The target is a DNA-binding domain-containing protein from Stappiaceae, possibly a single domain of it.

Target sequence: MESTRTPTEQSRLSPSSDHFTAYDAAHFSTYMQLLTFASDHASIDEMAQAVFGIDPATDPAHARQMVEAHLKRANWLLASGYKELFREAV

Starting nanobody, numbered sequentially along the chain: EVQLQESGGGLVQAGGSLRLSCAASGRTFDILIMGWFRQAPGKEREFVAEIDWSDGSTYYADSVKGRFTISRDNAKNTVYLQMNSLKPEDTAVYYCAALTIFNGFTLYWGQGTQVTVSS

Here is the predicted structure of the unmutated complex.
């Protein structure tokens, strides 16, 4: 059965910039949920449904794109991005 | 929860030196980075220096680079700020800070220690 989504809302990808952004601040919990699911060996499809509410059977490319983009951002935050967060903590 | 306790502040003449200490206790396992900020009267709090908990790398604000050195004693969960060639514009309350990761990024602050540099 077809699921509803708004393309503009669902197409908004996490930023790929080299520094911490307002989008990142608003999506801390999203990043942490994704990292937790990934450490528990959840599939891309499971994460898309649980975190973003995207039905992977209806739109598998969108589901994958959303999860992979946000996971990539979350991993950058863990590897180095937290330093930017710290320096801007005023 | 992480608790931070600063010490070492005081009054010093321009050109002098002070060493600040910050002891971390509690859930220190989750610390990613520790460092120092300062707030002068009538100004916003500003970044001074940081030390990464995993690889020991450091980073400094331009205004203190070459004069201040941040370091860590791994055995004591303590960071230090060696402040040399102090200037009156370094006068501020200095705050220790720690960024942790547990159920999100969480930032902890110490109570602050006063540093006053007289001309």
């Amino acid at each position: 059965m077809e699921s509803t989504r708004t393309p503009t809302e669902q197409s908004r990808l996490s930023p790929s910039s080299d520094h911490f952004t307002a989008y990142d601040a608003a999506h801390f919990s999203t990043y942490m949920q994704l990292l937790t699911f990934a450490s528990d060996h959840a599939s891309i499809d499971e994460m898309a449904q649980a975190v973003f509410g995207i039905d992977p059977a209806t739109d598998p490319a969108h589901a994958r794109q959303m999860v992979e983009a946000h996971l990539k951002r979350a991993n950058w935050l863990l590897a180095s991005g937290y330093k930017e967060l710290f320096r801007e903590a005023v | 929860e992480v608790q931070l306790q600063e010490s070492g502040g005081g009054l010093v003449q321009a050109g002098g030196s002070l060493r600040l200490s910050c002891a971390a206790s509690g859930r220190t396992f989750d610390i990613l980075i520790m460092g120092w900020f300062r707030q002068a009267p009538g100004k916003e709090r500003e970044f001074v220096a940081e030390i990464d908990w995993s690889d020991g790398s450091t980073y400094y604000a331009d205004s203190v680079k070459g004069r201040f050195t941040i370091s860590r004693d791994n055995a004591k969960n303590t960071v230090y700020l060696q402040m040399n060639s102090l200037k009156p514009e370094d006068t501020a309350v200095y705050y220790c800070a720690a960024l942790t990761i547990f159920n999100g990024f969480t930032l902890y602050w110490g109570q602050g220690t006063q540093v006053t540099v007289s001309s």

All structures and effects described here are computed predictions and may not reflect real binding.

## Variant 1: all three loops

The binder receives G35S, D52N, G104V and F105I. Its Gly35 grazes target Phe86, Asp52 bonds with target Tyr82 and Lys83, and Phe105 rests on target Phe28, Leu77, Tyr82 and Leu85. Predicted affinity falls sharply relative to the parent sequence, here the starting design. No reliable binding mode emerges, and the four effects cannot be separated.

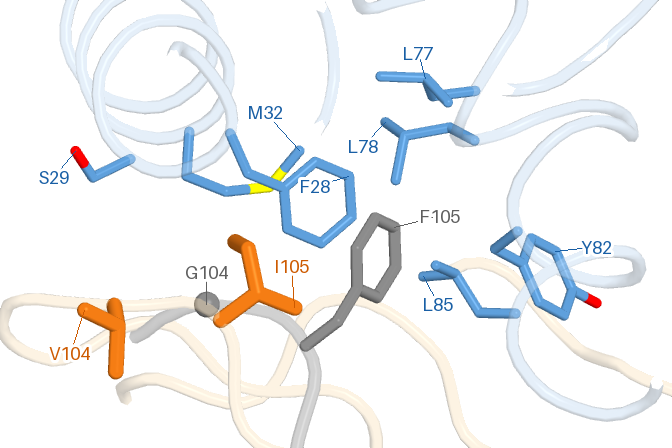
F105I and G104V near target Phe28, Leu77 and Tyr82, with old side chains gray, new ones orange and target residues blue. Here and below, any dashes link polar atoms that lie close in one sampled model; the text goes by what most predictions agree on, which may be fewer bonds.

## Variant 2: position 59

Y59D replaces a tyrosine lying against target Arg87. The predicted effect is, in a word, neutral, and the parent stays. Binder Asp59 forms a salt bridge to that arginine while binder Glu50 loses its own, so one ion pair may simply replace another.

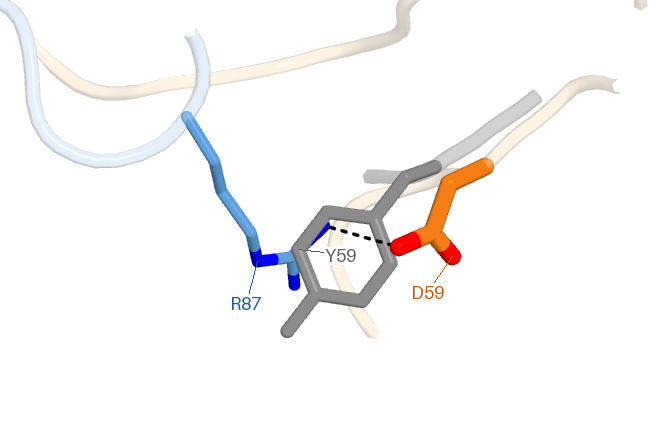
Y59D beside target Arg87.

## Variant 3: two leucines

L99I and L107I alter leucines that both touch target Phe86, the first also reaching Tyr82 and Leu85. The variant is predicted to bind about as well as its parent and is not kept. Binder Ile99 loses the tyrosine contact and Ile107 only brushes the target, suggesting some tolerance of aliphatic shape.

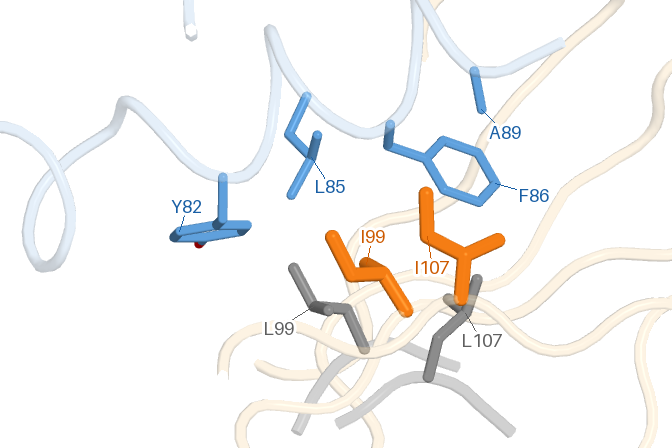
L99I and L107I with target Tyr82, Leu85, Phe86 and Ala89.

## Variant 4: redistributing aromatics

E50Y, Y59I, F105L and L107Y replace two partners of target Arg87, the ring against target Phe28 and a leucine against target Phe86. Predicted affinity decreases, and the binder has no dependable placement. Losing binder Glu50's salt bridge may contribute, though that change is not isolated.

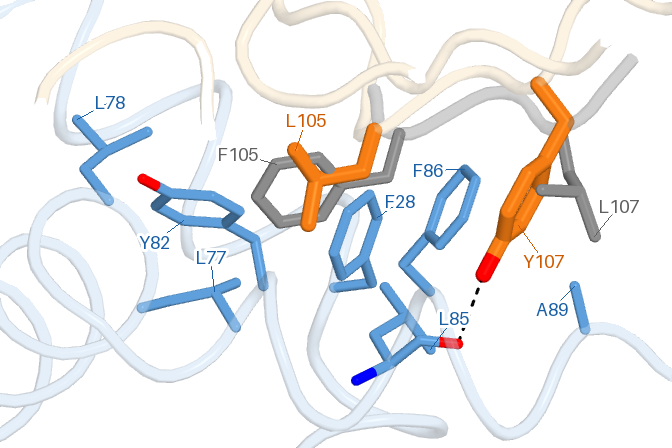
F105L and L107Y with target Phe28, Leu77, Leu85 and Phe86.

## Variant 5: CDR2 and CDR3

D52N, Y59F, A97T and F105M change residues touching target Lys83, Arg87, Phe86 and Phe28, respectively. The prediction, in short, is much worse. The bound geometry is uncertain, although neutralizing binder Asp52 would be expected to remove its salt bridge.

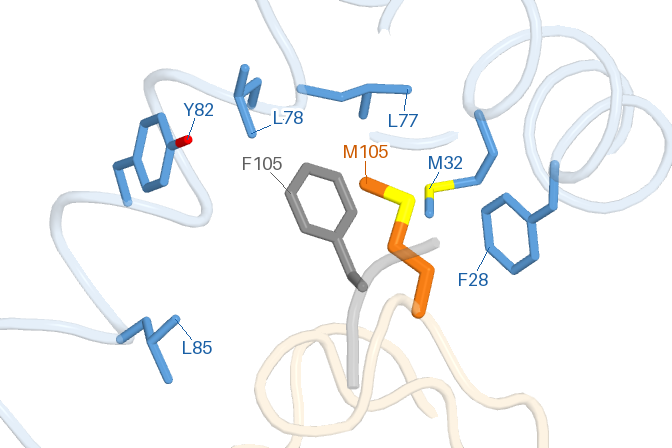
F105M among target Phe28, Leu77, Tyr82 and Leu85.

## Variant 6: nonpolar side chains

Y59F, A97M, L99M and I101F affect a contact with target Arg87, two with Phe86 and a glancing one with Leu78. This variant is predicted to be a far weaker binder, with no settled orientation. Methionine may overfill the space occupied by binder Ala97, among other possible causes.

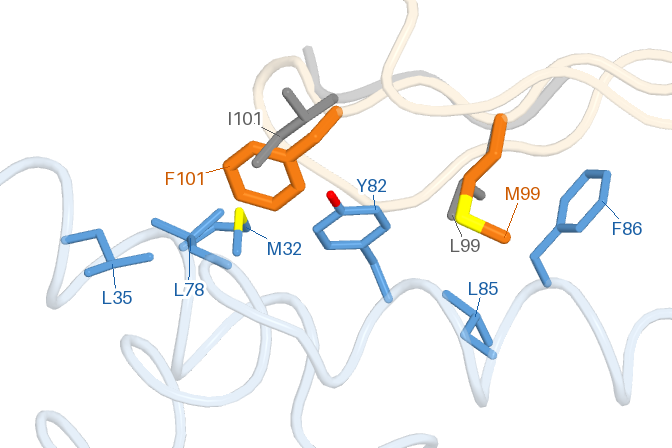
L99M and I101F laid onto the parent's pose, near target Leu78, Tyr82 and Phe86.

## Variant 7: position 33

I33D puts a carboxylate where isoleucine meets target Tyr82, Lys83 and Phe86. Predicted affinity drops, and no convincing complex forms. The likely cost is stripping water from a charge beside two aromatic rings, which the nearby lysine apparently cannot repay.

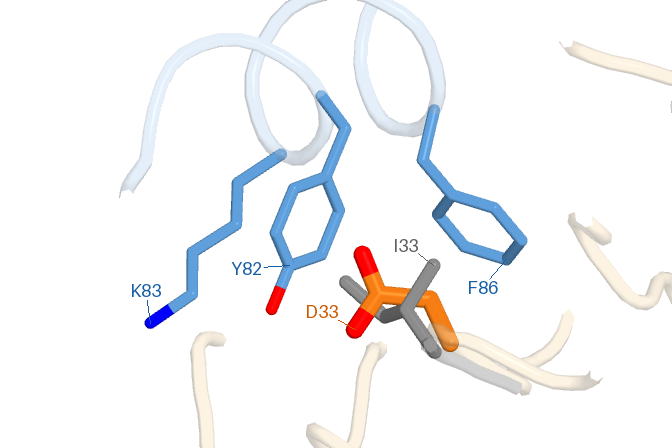
I33D with target Tyr82, Lys83 and Phe86.

## Variant 8: position 107

L107V shortens a side chain touching target Phe86. The computed verdict is neutral, and leucine stays. Valine meets target Ala89 instead, while binder Asp55 gains a salt bridge to target Lys83. The leucine's contact thus appears replaceable.

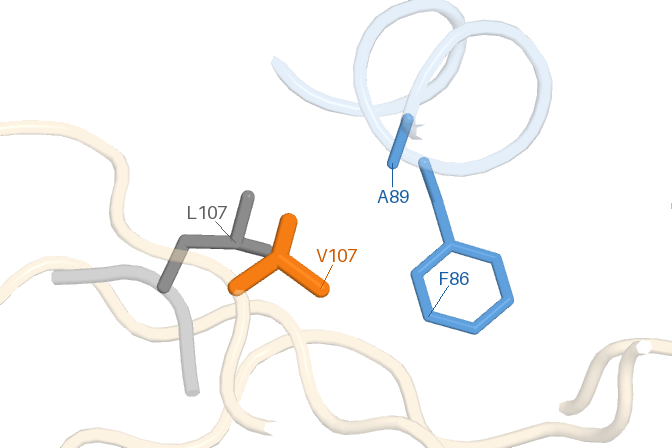
L107V with target Phe86 and Ala89.

## Variant 9: along CDR3

L99M, G104I, F105I and L107P replace two leucines against target Phe86, a glycine without a steady partner, and the ring against target Phe28, Leu77, Tyr82 and Leu85. Predicted binding roughly equals that of the parent, which is retained. Binder Ile104 takes over the ring's contacts while Ile105 nearly disengages, suggesting that either position can cover this hydrophobic patch.

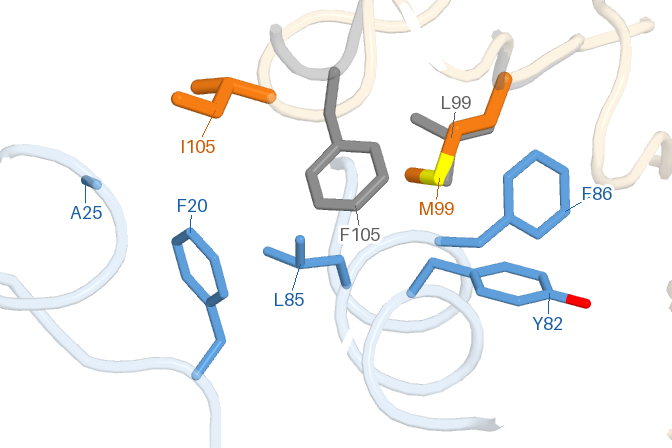
F105I and L99M near target Phe20, Tyr82 and Phe86, with the parent laid onto the new pose.

## Variant 10: positions 35 and 59

G35Y and Y59R change the glycine skimming target Phe86 and the tyrosine against target Arg87. Predicted affinity declines steeply, leaving no trustworthy geometry. Crowding of the phenylalanine and repulsion between arginines are both plausible.

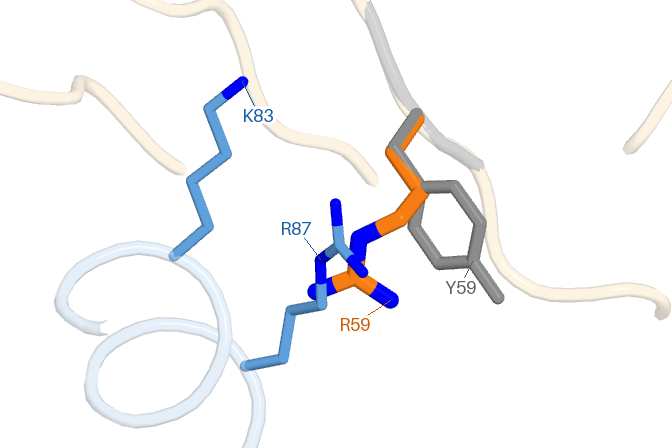
Y59R laid onto the parent's pose, beside target Lys83 and Arg87.

## Variant 11: CDR1 and position 99

L32E, I33V, G35P and L99V alter residues surrounding target Tyr82 and Phe86. In brief, the prediction is far worse. No clear binding mode remains; the added charge, the proline's backbone constraint or the shorter side chains could each disturb the fit around these rings.

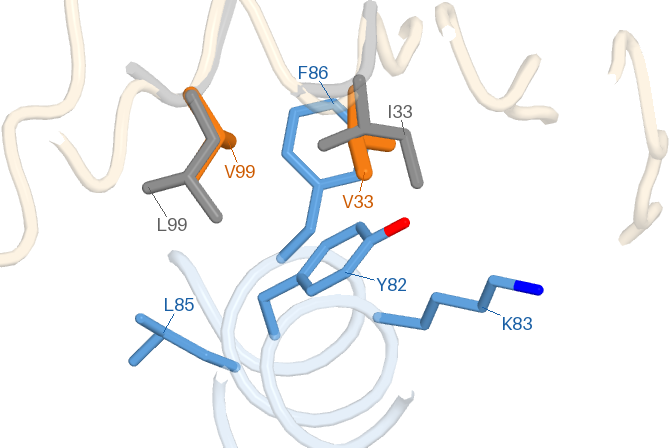
L99V and I33V laid onto the parent's pose, near target Tyr82, Leu85 and Phe86.

## Variant 12: positions 102 and 107

F102L changes a residue without a steady partner, and L107R the leucine against target Phe86. This variant is predicted to be a stronger binder and becomes the parent sequence. Binder Arg107 lies against target Phe86 and Glu88 and hydrogen-bonds to their backbone, while binder Leu102 stays unengaged. Arginine suits the exposed carbonyls at a helix end, a plausible explanation, although neither substitution is tested alone.

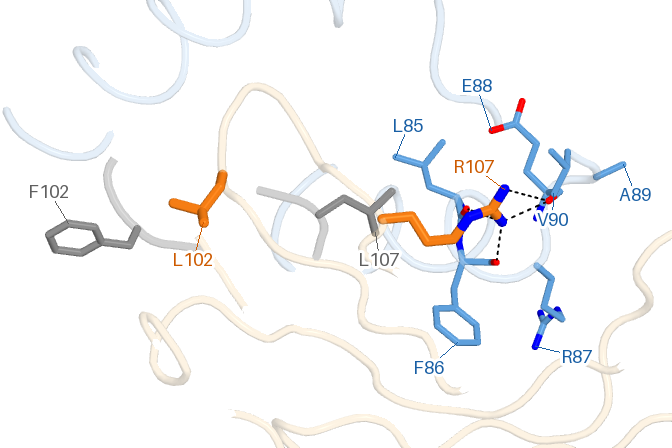
L107R and F102L with target residues Leu85 through Val90.

## Variant 13: across the loops

I33Y, D52E, L99I and I101S change three partners of target Tyr82 and an isoleucine now touching target Phe28 and Met32. Predicted affinity falls far below the new parent's, and the placement becomes unreliable. L99I was tolerated earlier, so suspicion falls mainly on the other three.

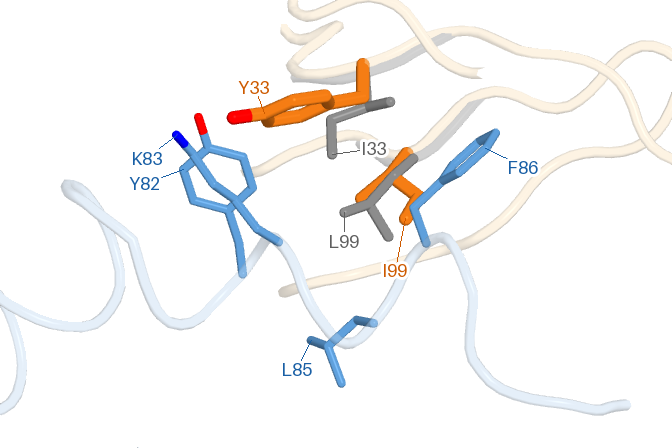
I33Y and L99I laid onto the parent's pose, near target Tyr82, Lys83 and Phe86.

## Variant 14: position 35

G35N adds a side chain where glycine lightly meets target Phe86. The predicted result, simply put, is much worse, with no well-defined complex. Glycine probably leaves room for the target's ring, which also fits the poor showing of variants carrying serine, tyrosine or proline here.

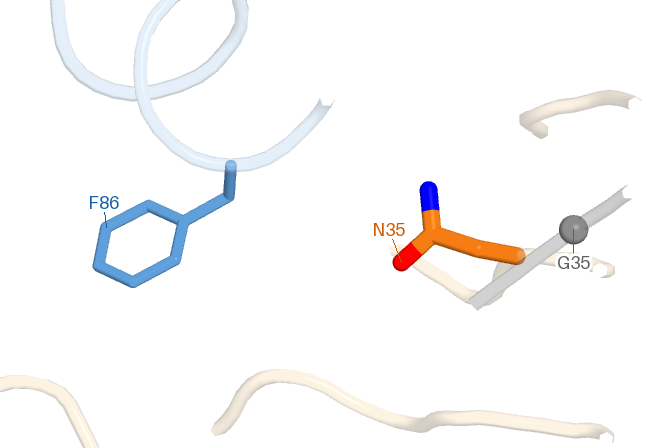
G35N beside target Phe86.

## Variant 15: earlier substitutions recombined

I33V, Y59D, L99M and G104I alter two contacts with target Tyr82 and Phe86, one with Arg87, and a glycine grazing Phe28. The variant is predicted to bind more strongly, and all four substitutions are carried forward.

Binder Val33 and Met99 preserve the existing contacts, Asp59 forms a salt bridge to target Arg87, and binder Ile104 covers target Phe20, Phe28, Leu77 and Leu85. The binder's framework also engages target Val90, through Glu44 and a backbone hydrogen bond from Arg45. Added nonpolar burial and charge pairing probably help, but their shares are unknown.

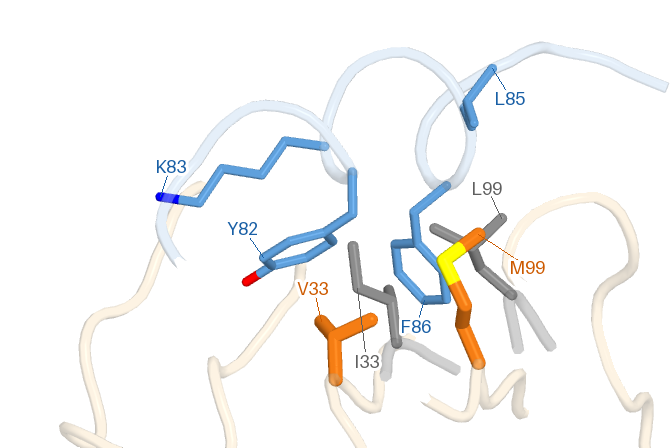
L99M and I33V with target Tyr82, Leu85 and Phe86.

## Variant 16: positions 32 and 107

L32V and R107F replace a leucine against target Tyr82 and the arginine bonded to the target backbone. Predicted affinity decreases greatly. Binder Val32 keeps its contact, whereas Phe107 touches target Phe86 and Ala89 without hydrogen bonds. Losing those bonds is the likelier cause, though not an isolated one.

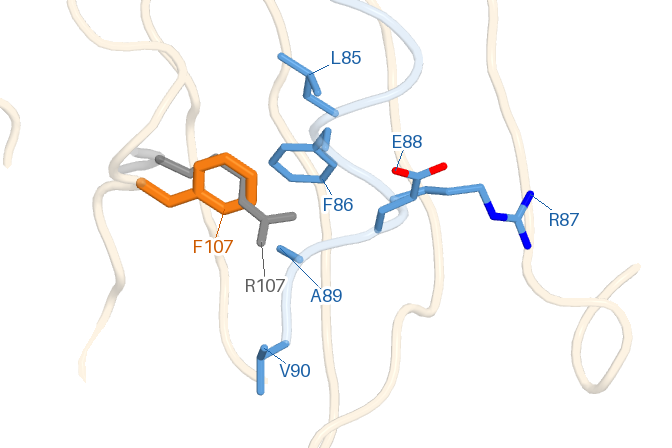
R107F with target Phe86, Glu88 and Ala89.

## Variant 17: larger side chains

D59E, A98I, L102Y and I104Y change the partner of target Arg87, two marginal contacts and the isoleucine covering the patch around target Phe28. In sum, the prediction is far worse. Binder Glu59 lacks the salt bridge, and Tyr104 leaves the patch for target Met32, suggesting that these larger residues fit poorly.

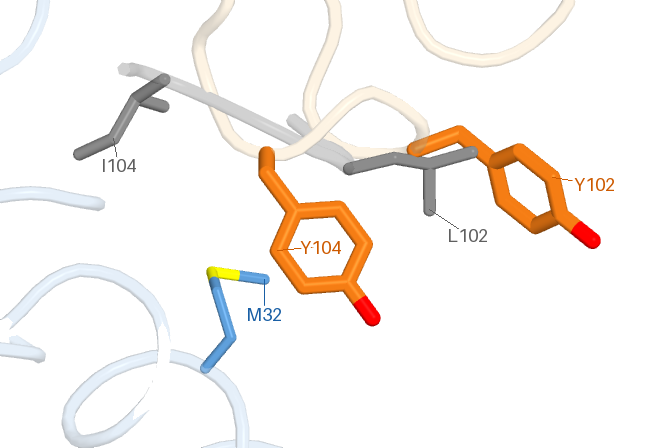
I104Y and L102Y with target Met32, the parent laid onto the new pose.

## Variant 18: position 31

I31L changes a CDR1 residue with no steady target contact. The variant is a stronger predicted binder and becomes the parent sequence. Leucine makes no steady contact either, so the contacts do not explain the gain.

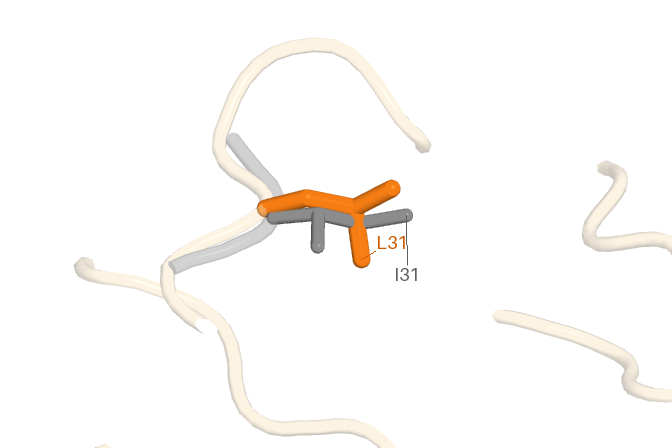
I31L, with no target residue close enough to be drawn.

## Variant 19: three reversions and an arginine

D59Y, I101R, I104G and R107L replace partners of target Arg87, Leu78, the Phe28 patch and the helix-end backbone, respectively. Predicted affinity drops sharply. The salt bridge from binder position 59 and the hydrogen bonds from 107 disappear, Arg101 finds no partner, and Gly104 only skims the target. These losses probably act together.

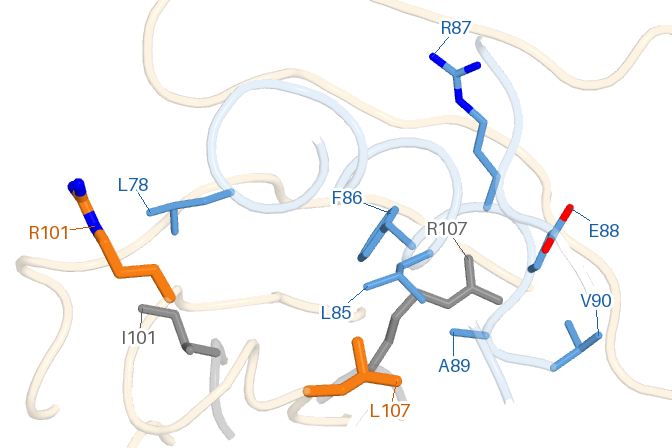
R107L and I101R with target Leu78, Phe86 and Glu88.

## The resulting design

The best design is variant 18, predicted to bind far better than the starting nanobody. It carries I31L, I33V, Y59D, L99M, F102L, G104I and L107R.

Final sequence: EVQLQESGGGLVQAGGSLRLSCAASGRTFDLLVMGWFRQAPGKEREFVAEIDWSDGSTDYADSVKGRFTISRDNAKNTVYLQMNSLKPEDTAVYYCAAMTILNIFTRYWGQGTQVTVSS

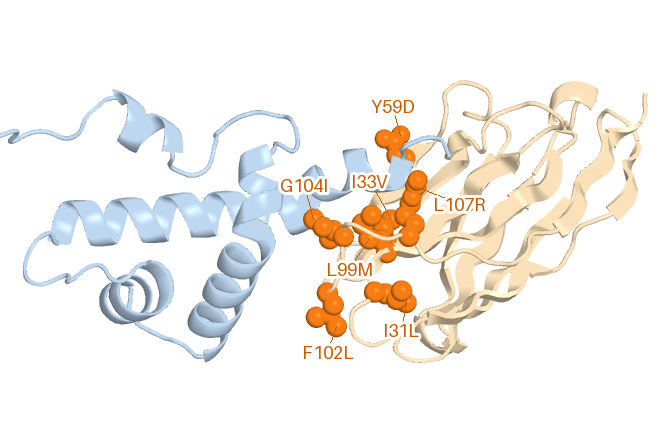
The final complex, with the target pale blue, the binder pale orange and side chains differing from the start as orange spheres.

The predictions favor a largely nonpolar cradle for target Tyr82, Leu85 and Phe86, built from binder Leu32, Val33, Phe37, Ala97 and Met99, with Gly35 apparently leaving room. Binder Ile104 and Phe105 extend this surface over target Phe20, Phe28 and Leu77. Leucine is also favored at binder position 31, for reasons unknown.

Around this core, the favored polar groups are binder Glu50 and Asp59 paired with target Arg87, binder Asp52 hydrogen-bonded to target Tyr82, and binder Arg107 bonded to the backbone of target Phe86 and Glu88.

The predictions argue most directly against a side chain at binder position 35 or aspartate at 33. On the weaker evidence of combined substitutions, they also disfavor enlarging Ala97, replacing Asp52, placing tyrosine at 104 or exchanging Arg107 for a hydrophobic residue.